# Side-chain swaps in a minibinder against Archease

The binder covered a surface of Archease, from an Actinomycetes bacterium, made up of a helix with acidic and hydrophobic side chains and the strands and loops beside it. All structures and binding outcomes described here were computed, and none was measured.

Target sequence: MYRWVEHTGELELEITAPTEKAVFEDGFKAMTEVLVCDSTAPLERREVTLTAADRPALLADWLAELAFLAESDGLAPVNLESLELEGTTLRAAFEGRICEPAQLVKGVTYHRLALEPAEGGFRATVVLDV

Starting binder sequence: SLQKRMLLKILEKFREEFEKNKDEMSESELKQVILNLISELEEFENLEDKVEVKINWLRYIADKSKSKEQIIDRFEKLSERFREYLQQ

A model of the two together, with the target as the first chain:
Amino acid sequence: MYRWVEHTGELELEITAPTEKAVFEDGFKAMTEVLVCDSTAPLERREVTLTAADRPALLADWLAELAFLAESDGLAPVNLESLELEGTTLRAAFEGRICEPAQLVKGVTYHRLALEPAEGGFRATVVLDV
Amino acid sequence: SLQKRMLLKILEKFREEFEKNKDEMSESELKQVILNLISELEEFENLEDKVEVKINWLRYIADKSKSKEQIIDRFEKLSERFREYLQQ
């Protein structure tokens, strides 16, 4: 489960999930709520491979890649097809629409970035500059 | 606006440099071209949010790309959309 917390110039994502993989899957789903456009454009498939220094950084980079594709390609993420974690490498396949999501995301920060064990699973926080 | 025209001129200069030299430049040299572009754009004050967003994602390309091929693909796509915005 996840929620967005709005502050001036920031959107904070808070995630609680039973596994780290589920945290990354919820991160994708949460970003589909930010990078939204009302479109009937056909779905386009994307594959990404990301490597980071640690798992919290990998999570930030995962969300940053989605925001980057919205800015560079006009891609709004829609469906996650697969996601695999191996060490600090993420491999994902997903679908999106080229439709120019209106929400500006200036970046994903490392401010308050966390991914840590919690009762019943894992908890994460990621902050977007908007 | 005058600022958009000046920014466009800078962007086109670096797009041309990038296109001309991309096959011969290394990964680190291409990243440096992008960082030099960012440096010139950041000399302007009171940039629009839409311009600041493009600058931030140019930095992302320089910081996070894993290969020369990825740098080229990402820069070509982002800079073309940036150029389109500046021409409006």
């Amino acid at each position: 489960m996840y929620r967005w917390v709005e502050h001036t110039g920031e959107l904070e994502l808070e995630i609680t999930a039973p596994t780290e993989k589920a945290v990354f899957e919820d991160g994708f789903k949460a970003m589909t709520e930010v990078l939204v456009c009302d479109s009937t454009a056909p779905l386009e498939r994307r594959e990404v491979t990301l490597t980071a220094a640690d798992r919290p950084a990998l999570l930030a980079d995962w969300l940053a890649e989605l925001a980057f594709l919205a800015e560079s390609d006009g891609l709004a993420p829609v469906n996650l097809e697969s996601l695999e974690l191996e060490g600090t490498t993420l491999r994902a396949a997903f679908e999106g629409r080229i439709c120019e999501p209106a929400q500006l995301v200036k970046g994903v920060t490392y401010h308050r970035l966390a991914l840590e064990p919690a009762e019943g699973g894992f908890r994460a926080t990621v902050v977007l500059d908007v | 606006s005058l600022q958009k025209r000046m920014l466009l001129k800078i962007l086109e200069k670096f797009r041309e440099e990038f296109e001309k030299n991309k096959d011969e430049m290394s990964e680190s040299e291409l990243k440096q071209v992008i960082l030099n572009l960012i440096s010139e754009l950041e000399e302007f004050e009171n940039l629009e949010d839409k311009v600041e967003v493009k600058i931030n994602w140019l930095r992302y390309i320089a910081d996070k790309s894993k290969s020369k091929e990825q740098i080229i693909d990402r820069f070509e796509k982002l800079s073309e959309r940036f150029r389109e915005y500046l021409q409006q």

The 88-residue binder faced the target with helices 3 and 4. Each design carried one or more swaps in the binder and was compared with the template, the best sequence up to that point. Swaps were carried forward only where stated.

## D49S, V53R and R74E

Owing to D49S, V53R and R74E, the modelled complex weakened sharply. On helix 3, S49 lost aspartate's salt bridge to target K106, while R53 gained one to target E71. On helix 4, R74E replaced a salt bridge to target E65 with a close pairing of negative charges. These losses may have outweighed the gain, although no swap was isolated.

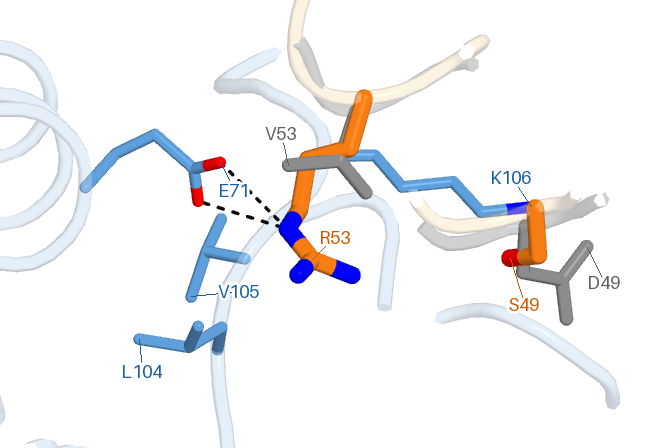
V53R and D49S beside target E71, L104, V105 and K106, with old side chains gray, new ones orange and target residues blue. Each close-up shows one of several predicted models, with close polar atoms joined by dashes; only those that persist from model to model count as bonds in the text.

## N56D

With the binder modified through N56D, its predicted affinity fell steeply. N56, on helix 3, had hydrogen-bonded to the backbone of target K106, whereas aspartate only grazed that residue. Binder D49 also lost its salt bridge to it. Aspartate lacks asparagine's hydrogen-bond donor, which may explain the loss.

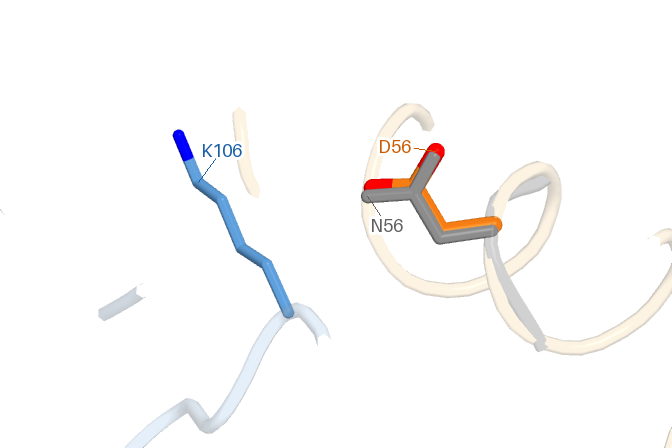
N56D beside target K106.

## E19S

Predicted binding with E19S held. Neither glutamate nor serine at this helix 1 position made steady contact with the target, and the template stayed unchanged.

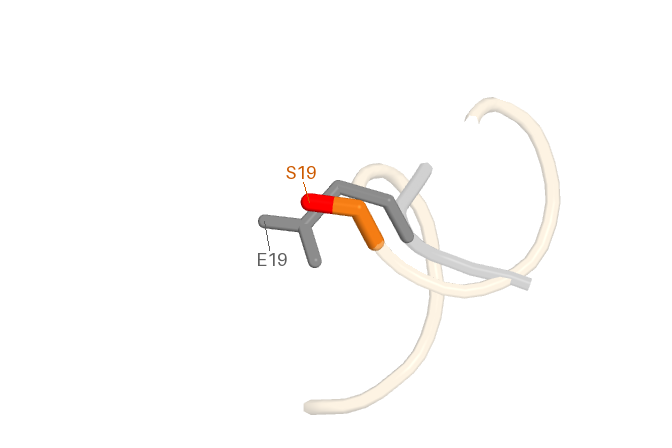
E19S, with no target residue close enough to be drawn.

## I61F

For I61F, the computed verdict was a large loss. Both side chains packed against target F68 from helix 3, but binder K64 lost its hydrogen bond to target Y110. The larger ring may have shifted the helix, though the contacts explained little of the drop.

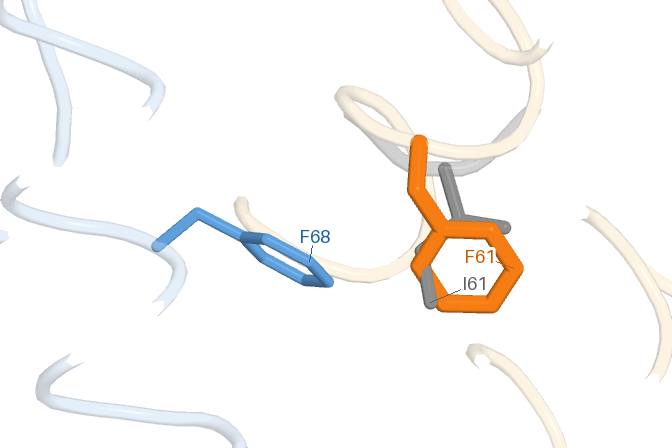
I61F beside target F68.

## I61M, K66I and L78E

Owing to I61M, K66I and L78E, the predicted complex became much weaker. M61 still lay against target F68, but I66, in a loop, lost lysine's hydrogen bond to the backbone of target T49. L78, on helix 4, had rested on target E71 and S72. Its replacement put a negative charge beside that glutamate, a plausible contributor to the combined loss.

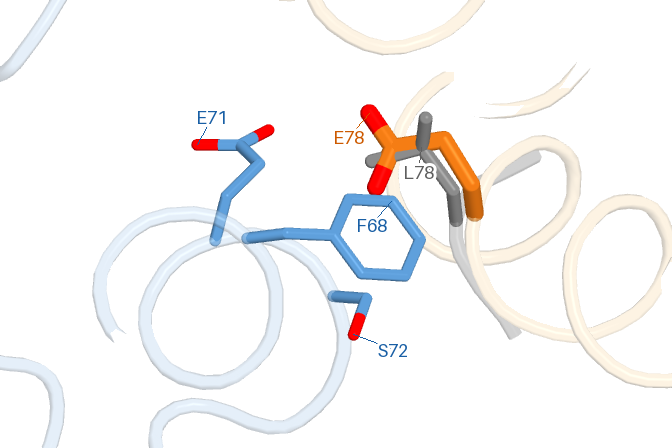
L78E beside target F68, E71 and S72.

## K54R, K66N and R74F

Through K54R, K66N and R74F, the binder's expected affinity fell greatly. No reliable bound arrangement emerged, so new contacts could not be read. In the template, K54 on helix 3 had paired with target E71, K66 had bonded to target T49, and R74 had paired with target E65. Phenylalanine could not supply that last salt bridge, but the cause remained unresolved.

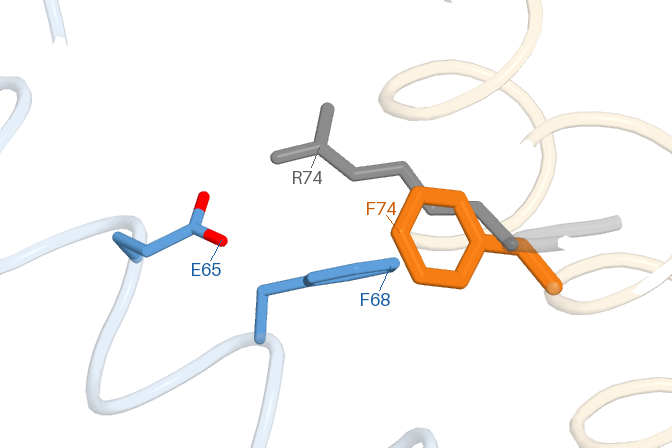
R74F beside target E65 and F68.

## R81Q

Modelled binding with R81Q worsened markedly. From helix 4, R81 had formed a salt bridge with target E100, hydrogen-bonded to the backbone of target E71 and leaned on target S72. Glutamine made only glancing contact with them, suggesting that this site needed arginine's reach and positive charge.

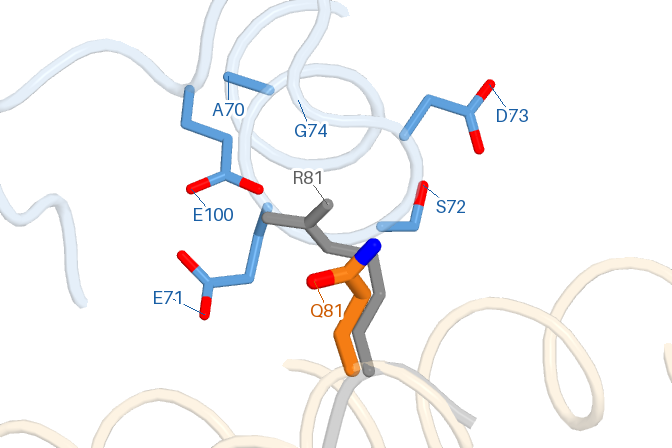
R81Q beside target E71, S72, D73 and E100.

## W57E

For W57E, the predicted verdict was a heavy loss. W57, on helix 3, had nestled against target A64, A67, F68, E71 and V105 to G107, hydrogen-bonding to the V105 backbone. With glutamate, the binder could not be placed reliably. A smaller, charged side chain was probably a poor substitute for a broad ring on this largely nonpolar patch.

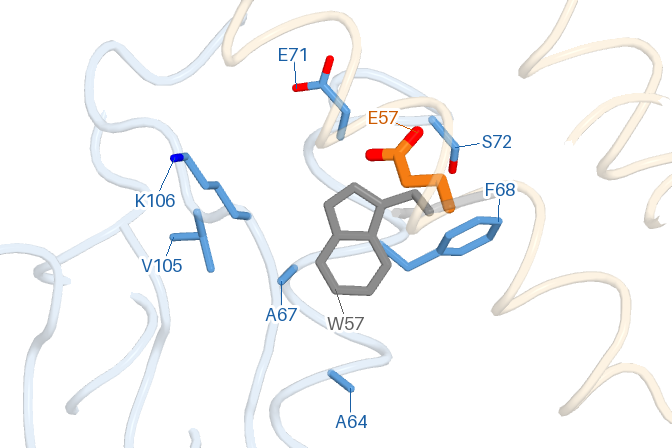
W57E beside target A64, A67, F68, E71, V105 and K106.

## E52Y

After E52Y, the modelled complex stayed about as strong as before. This helix 3 position exchanged a salt bridge with target K106 for packing against it, while binder R81 lost its backbone hydrogen bond to target E71. The new packing may have compensated, but the swap was not kept.

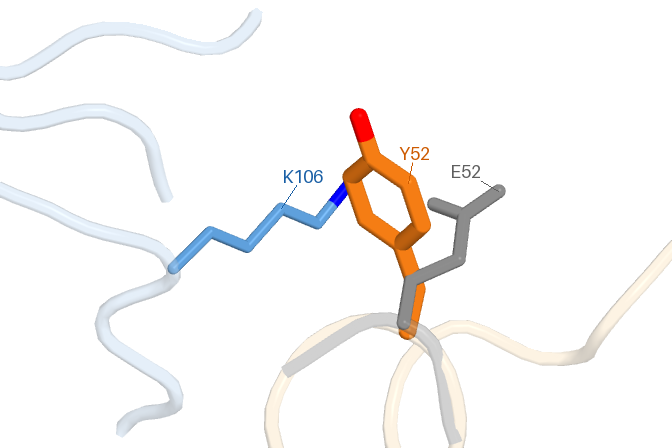
E52Y beside target K106.

## I61Y

With the binder modified through I61Y, its computed affinity dropped sharply. Tyrosine still touched target F68, but the surrounding contacts rearranged. Binder K66 gained a salt bridge to target D61 and binder K77 reached target F68, while binder D49 and N56 lost their polar bonds to target K106. As with phenylalanine, extra bulk may have displaced the binder.

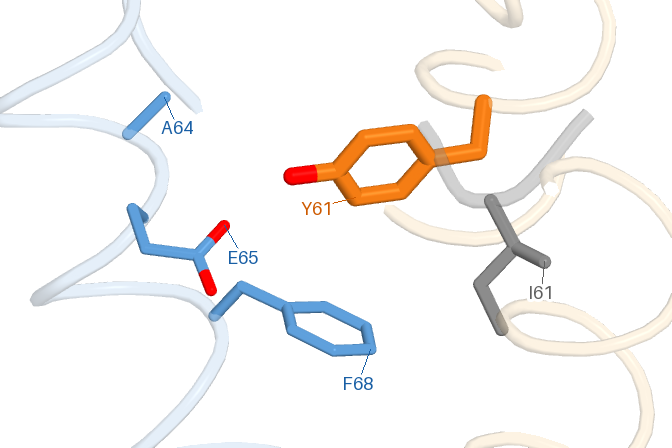
I61Y beside target A64, E65 and F68.

## N56Y, K66N and R74P

Predicted binding with N56Y, K66N and R74P worsened greatly. Y56 lay against target K106 and G107 and hydrogen-bonded to the backbone of target V108, but binder W57 lost its packing on the first two. N66 no longer held target T49, and P74 gave up the salt bridge to target E65. Proline may also have distorted helix 4, although the effects could not be separated.

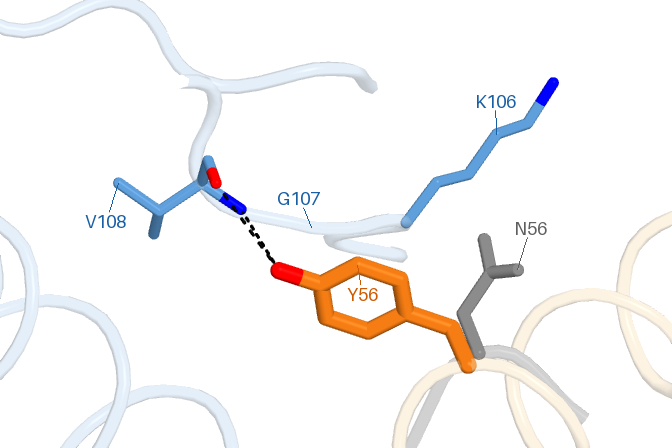
N56Y beside target K106, G107 and V108.

## N56Y, Y60R and R81L

For N56Y, Y60R and R81L, the computed verdict was a large loss, and no dependable binding geometry was found. In the template, Y60 on helix 3 had covered target A64 and F68 and hydrogen-bonded to target E65. The design removed that ring along with the N56 amide and the R81 charge, so several causes were possible.

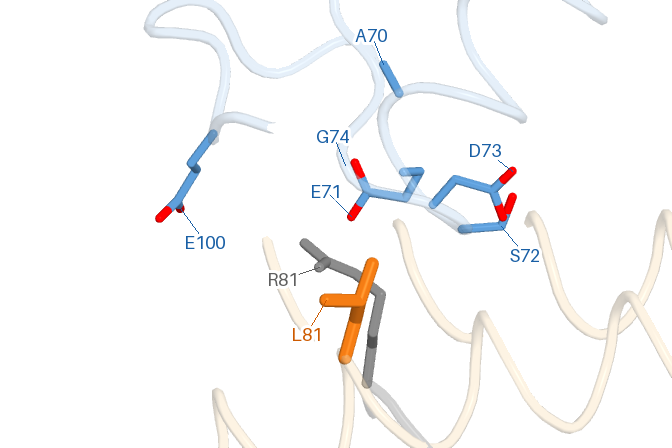
R81L beside target E71, S72, D73 and E100.

## V53A

Owing to V53A, the modelled complex strengthened greatly. Alanine kept valine's packing against target L104 and K106 but no longer touched target E71, and binder R81 gained a hydrogen bond to the backbone of target S72. Trimming the branched side chain may have let the helices settle more favorably. This design became the template.

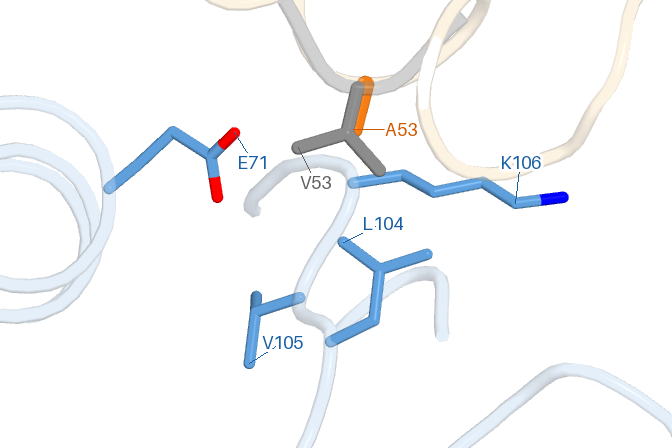
V53A beside target E71, L104, V105 and K106.

## N36D, A53V and W57F

Through N36D, A53V and W57F, the binder's predicted affinity fell. Position 36, on helix 2, had no steady target contact before or after, and V53 again touched target E71. F57 kept part of tryptophan's footprint but lost target A64, G107 and V105, including the backbone hydrogen bond. Restoring valine could itself explain the decline, so the cost of the smaller ring remained uncertain.

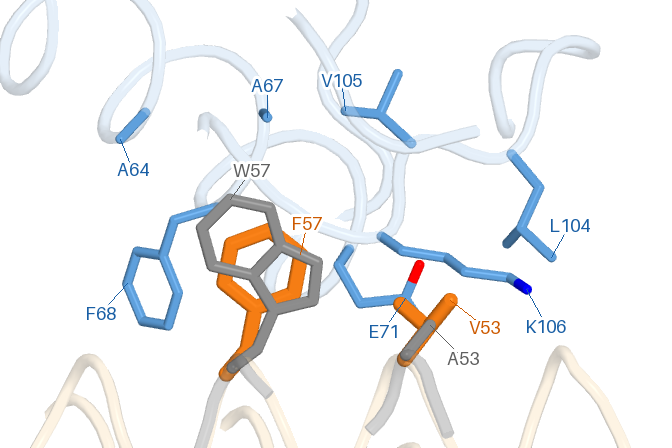
W57F and A53V beside target A64, A67, F68, E71 and L104 to K106.

## Y60S

Expected binding with Y60S worsened sharply. Tyrosine had covered target A64 and F68 and hydrogen-bonded to both the side chain and backbone of target E65. Serine made no lasting contact, and binder K64 stopped packing against target D61. A hydroxyl without the ring was apparently too short to reach this surface.

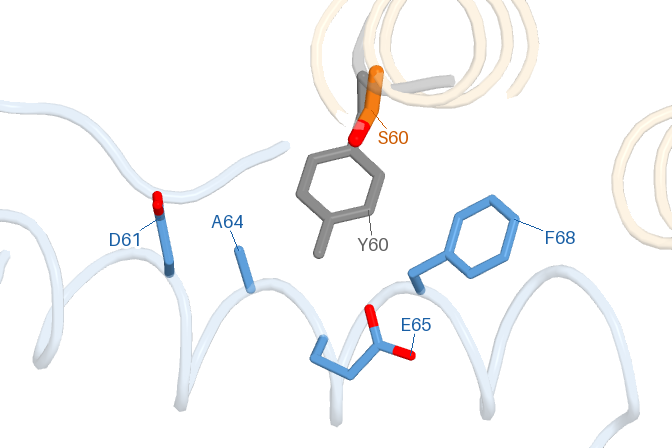
Y60S beside target D61, A64, E65 and F68.

## R81E

For R81E, the predicted verdict was a steep loss. Glutamate only brushed target E71 and S72, losing the hydrogen bonds to their backbones and the salt bridge to target E100. A new pairing of binder K50 with target E71 did not make up for this. As with glutamine, the missing length and positive charge were the likely cause.

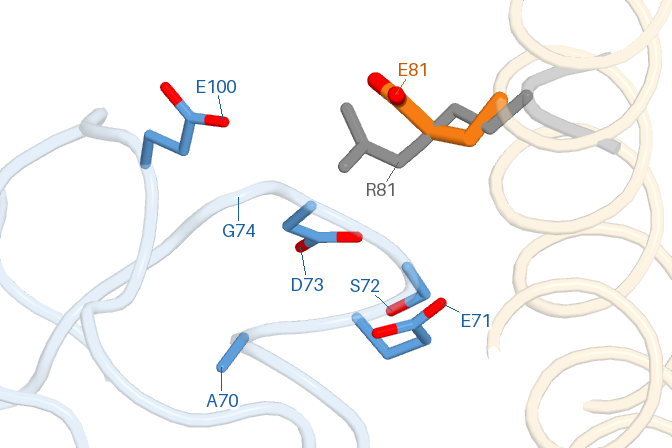
R81E beside target E71, S72, D73 and E100.

## K54F, A62V and E84K

Owing to K54F, A62V and E84K, the predicted complex strengthened. None of the new side chains, on helices 3 and 4, touched the target steadily. K54F removed a salt bridge to target E71, but binder K50 formed one instead. Binder K77 gained packing on target S72 and binder L78 on target F68, while R81 lost its hydrogen bond to target S72. The benefit was probably indirect and could not be assigned to one swap. All three entered the template.

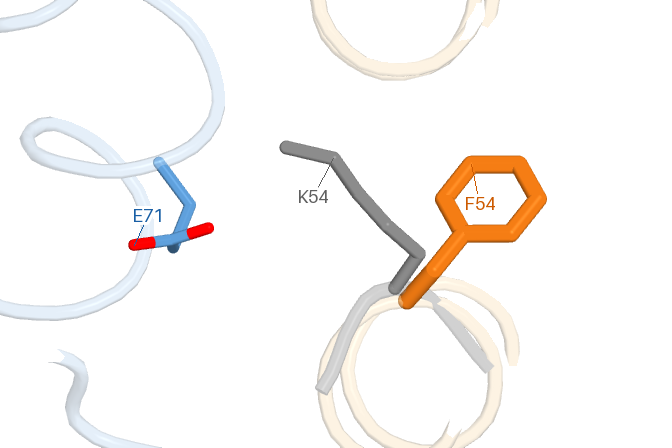
K54F beside target E71.

## D49A, Y60L and R81A

With the binder modified through D49A, Y60L and R81A, its modelled affinity fell greatly. A49 lost the salt bridge to target K106. L60 still touched target F68 but lost target A64 and the hydrogen bonds to target E65. A81 lost the bonds to target E71 and E100. Stripping polar contacts from across the interface plausibly explained the combined result.

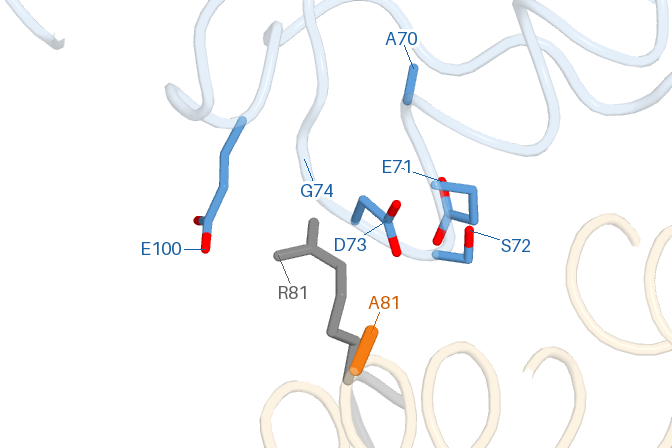
R81A beside target E71, S72, D73 and E100.

## The final design

The best design carried V53A, K54F, A62V and E84K. It was predicted to bind far better than the starting sequence, and its interface was modelled with confidence.

Final binder sequence: SLQKRMLLKILEKFREEFEKNKDEMSESELKQVILNLISELEEFENLEDKVEAFINWLRYIVDKSKSKEQIIDRFEKLSERFRKYLQQ

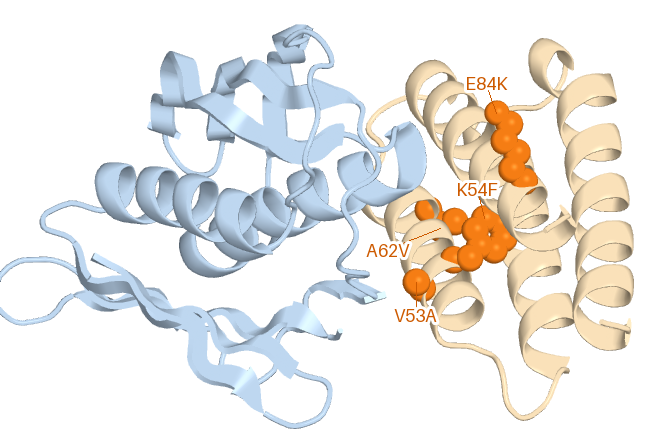
The whole final complex, with the target pale blue, the binder pale orange and side chains that differ from the start as orange spheres.

## What the target wants from a binder

The predictions favored a hydrophobic center on helix 3. Binder W57 filled the patch between target F68 and V105, and Y60 combined an aromatic ring with hydrogen bonding to target E65. Position 61 did better with isoleucine than with either aromatic ring tried, and position 53 did better with alanine than with valine.

Around that center, they favored the amide of binder N56 against the backbone of target K106, and a long, positive R81 reaching target E100. The salt bridges from binder D49 to target K106 and from R74 to target E65, the K66 backbone hydrogen bond and the L78 packing also appeared worth keeping, although they were changed only in combination. Binder position 52 tolerated tyrosine, and position 19 tolerated serine.

The predictions disfavored acidic side chains at binder positions 56, 57 and 81, serine at 60, glutamine at 81 and aromatic bulk at 61. Less directly, they argued against negative charge at binder positions 74 and 78, facing the target's acidic helix.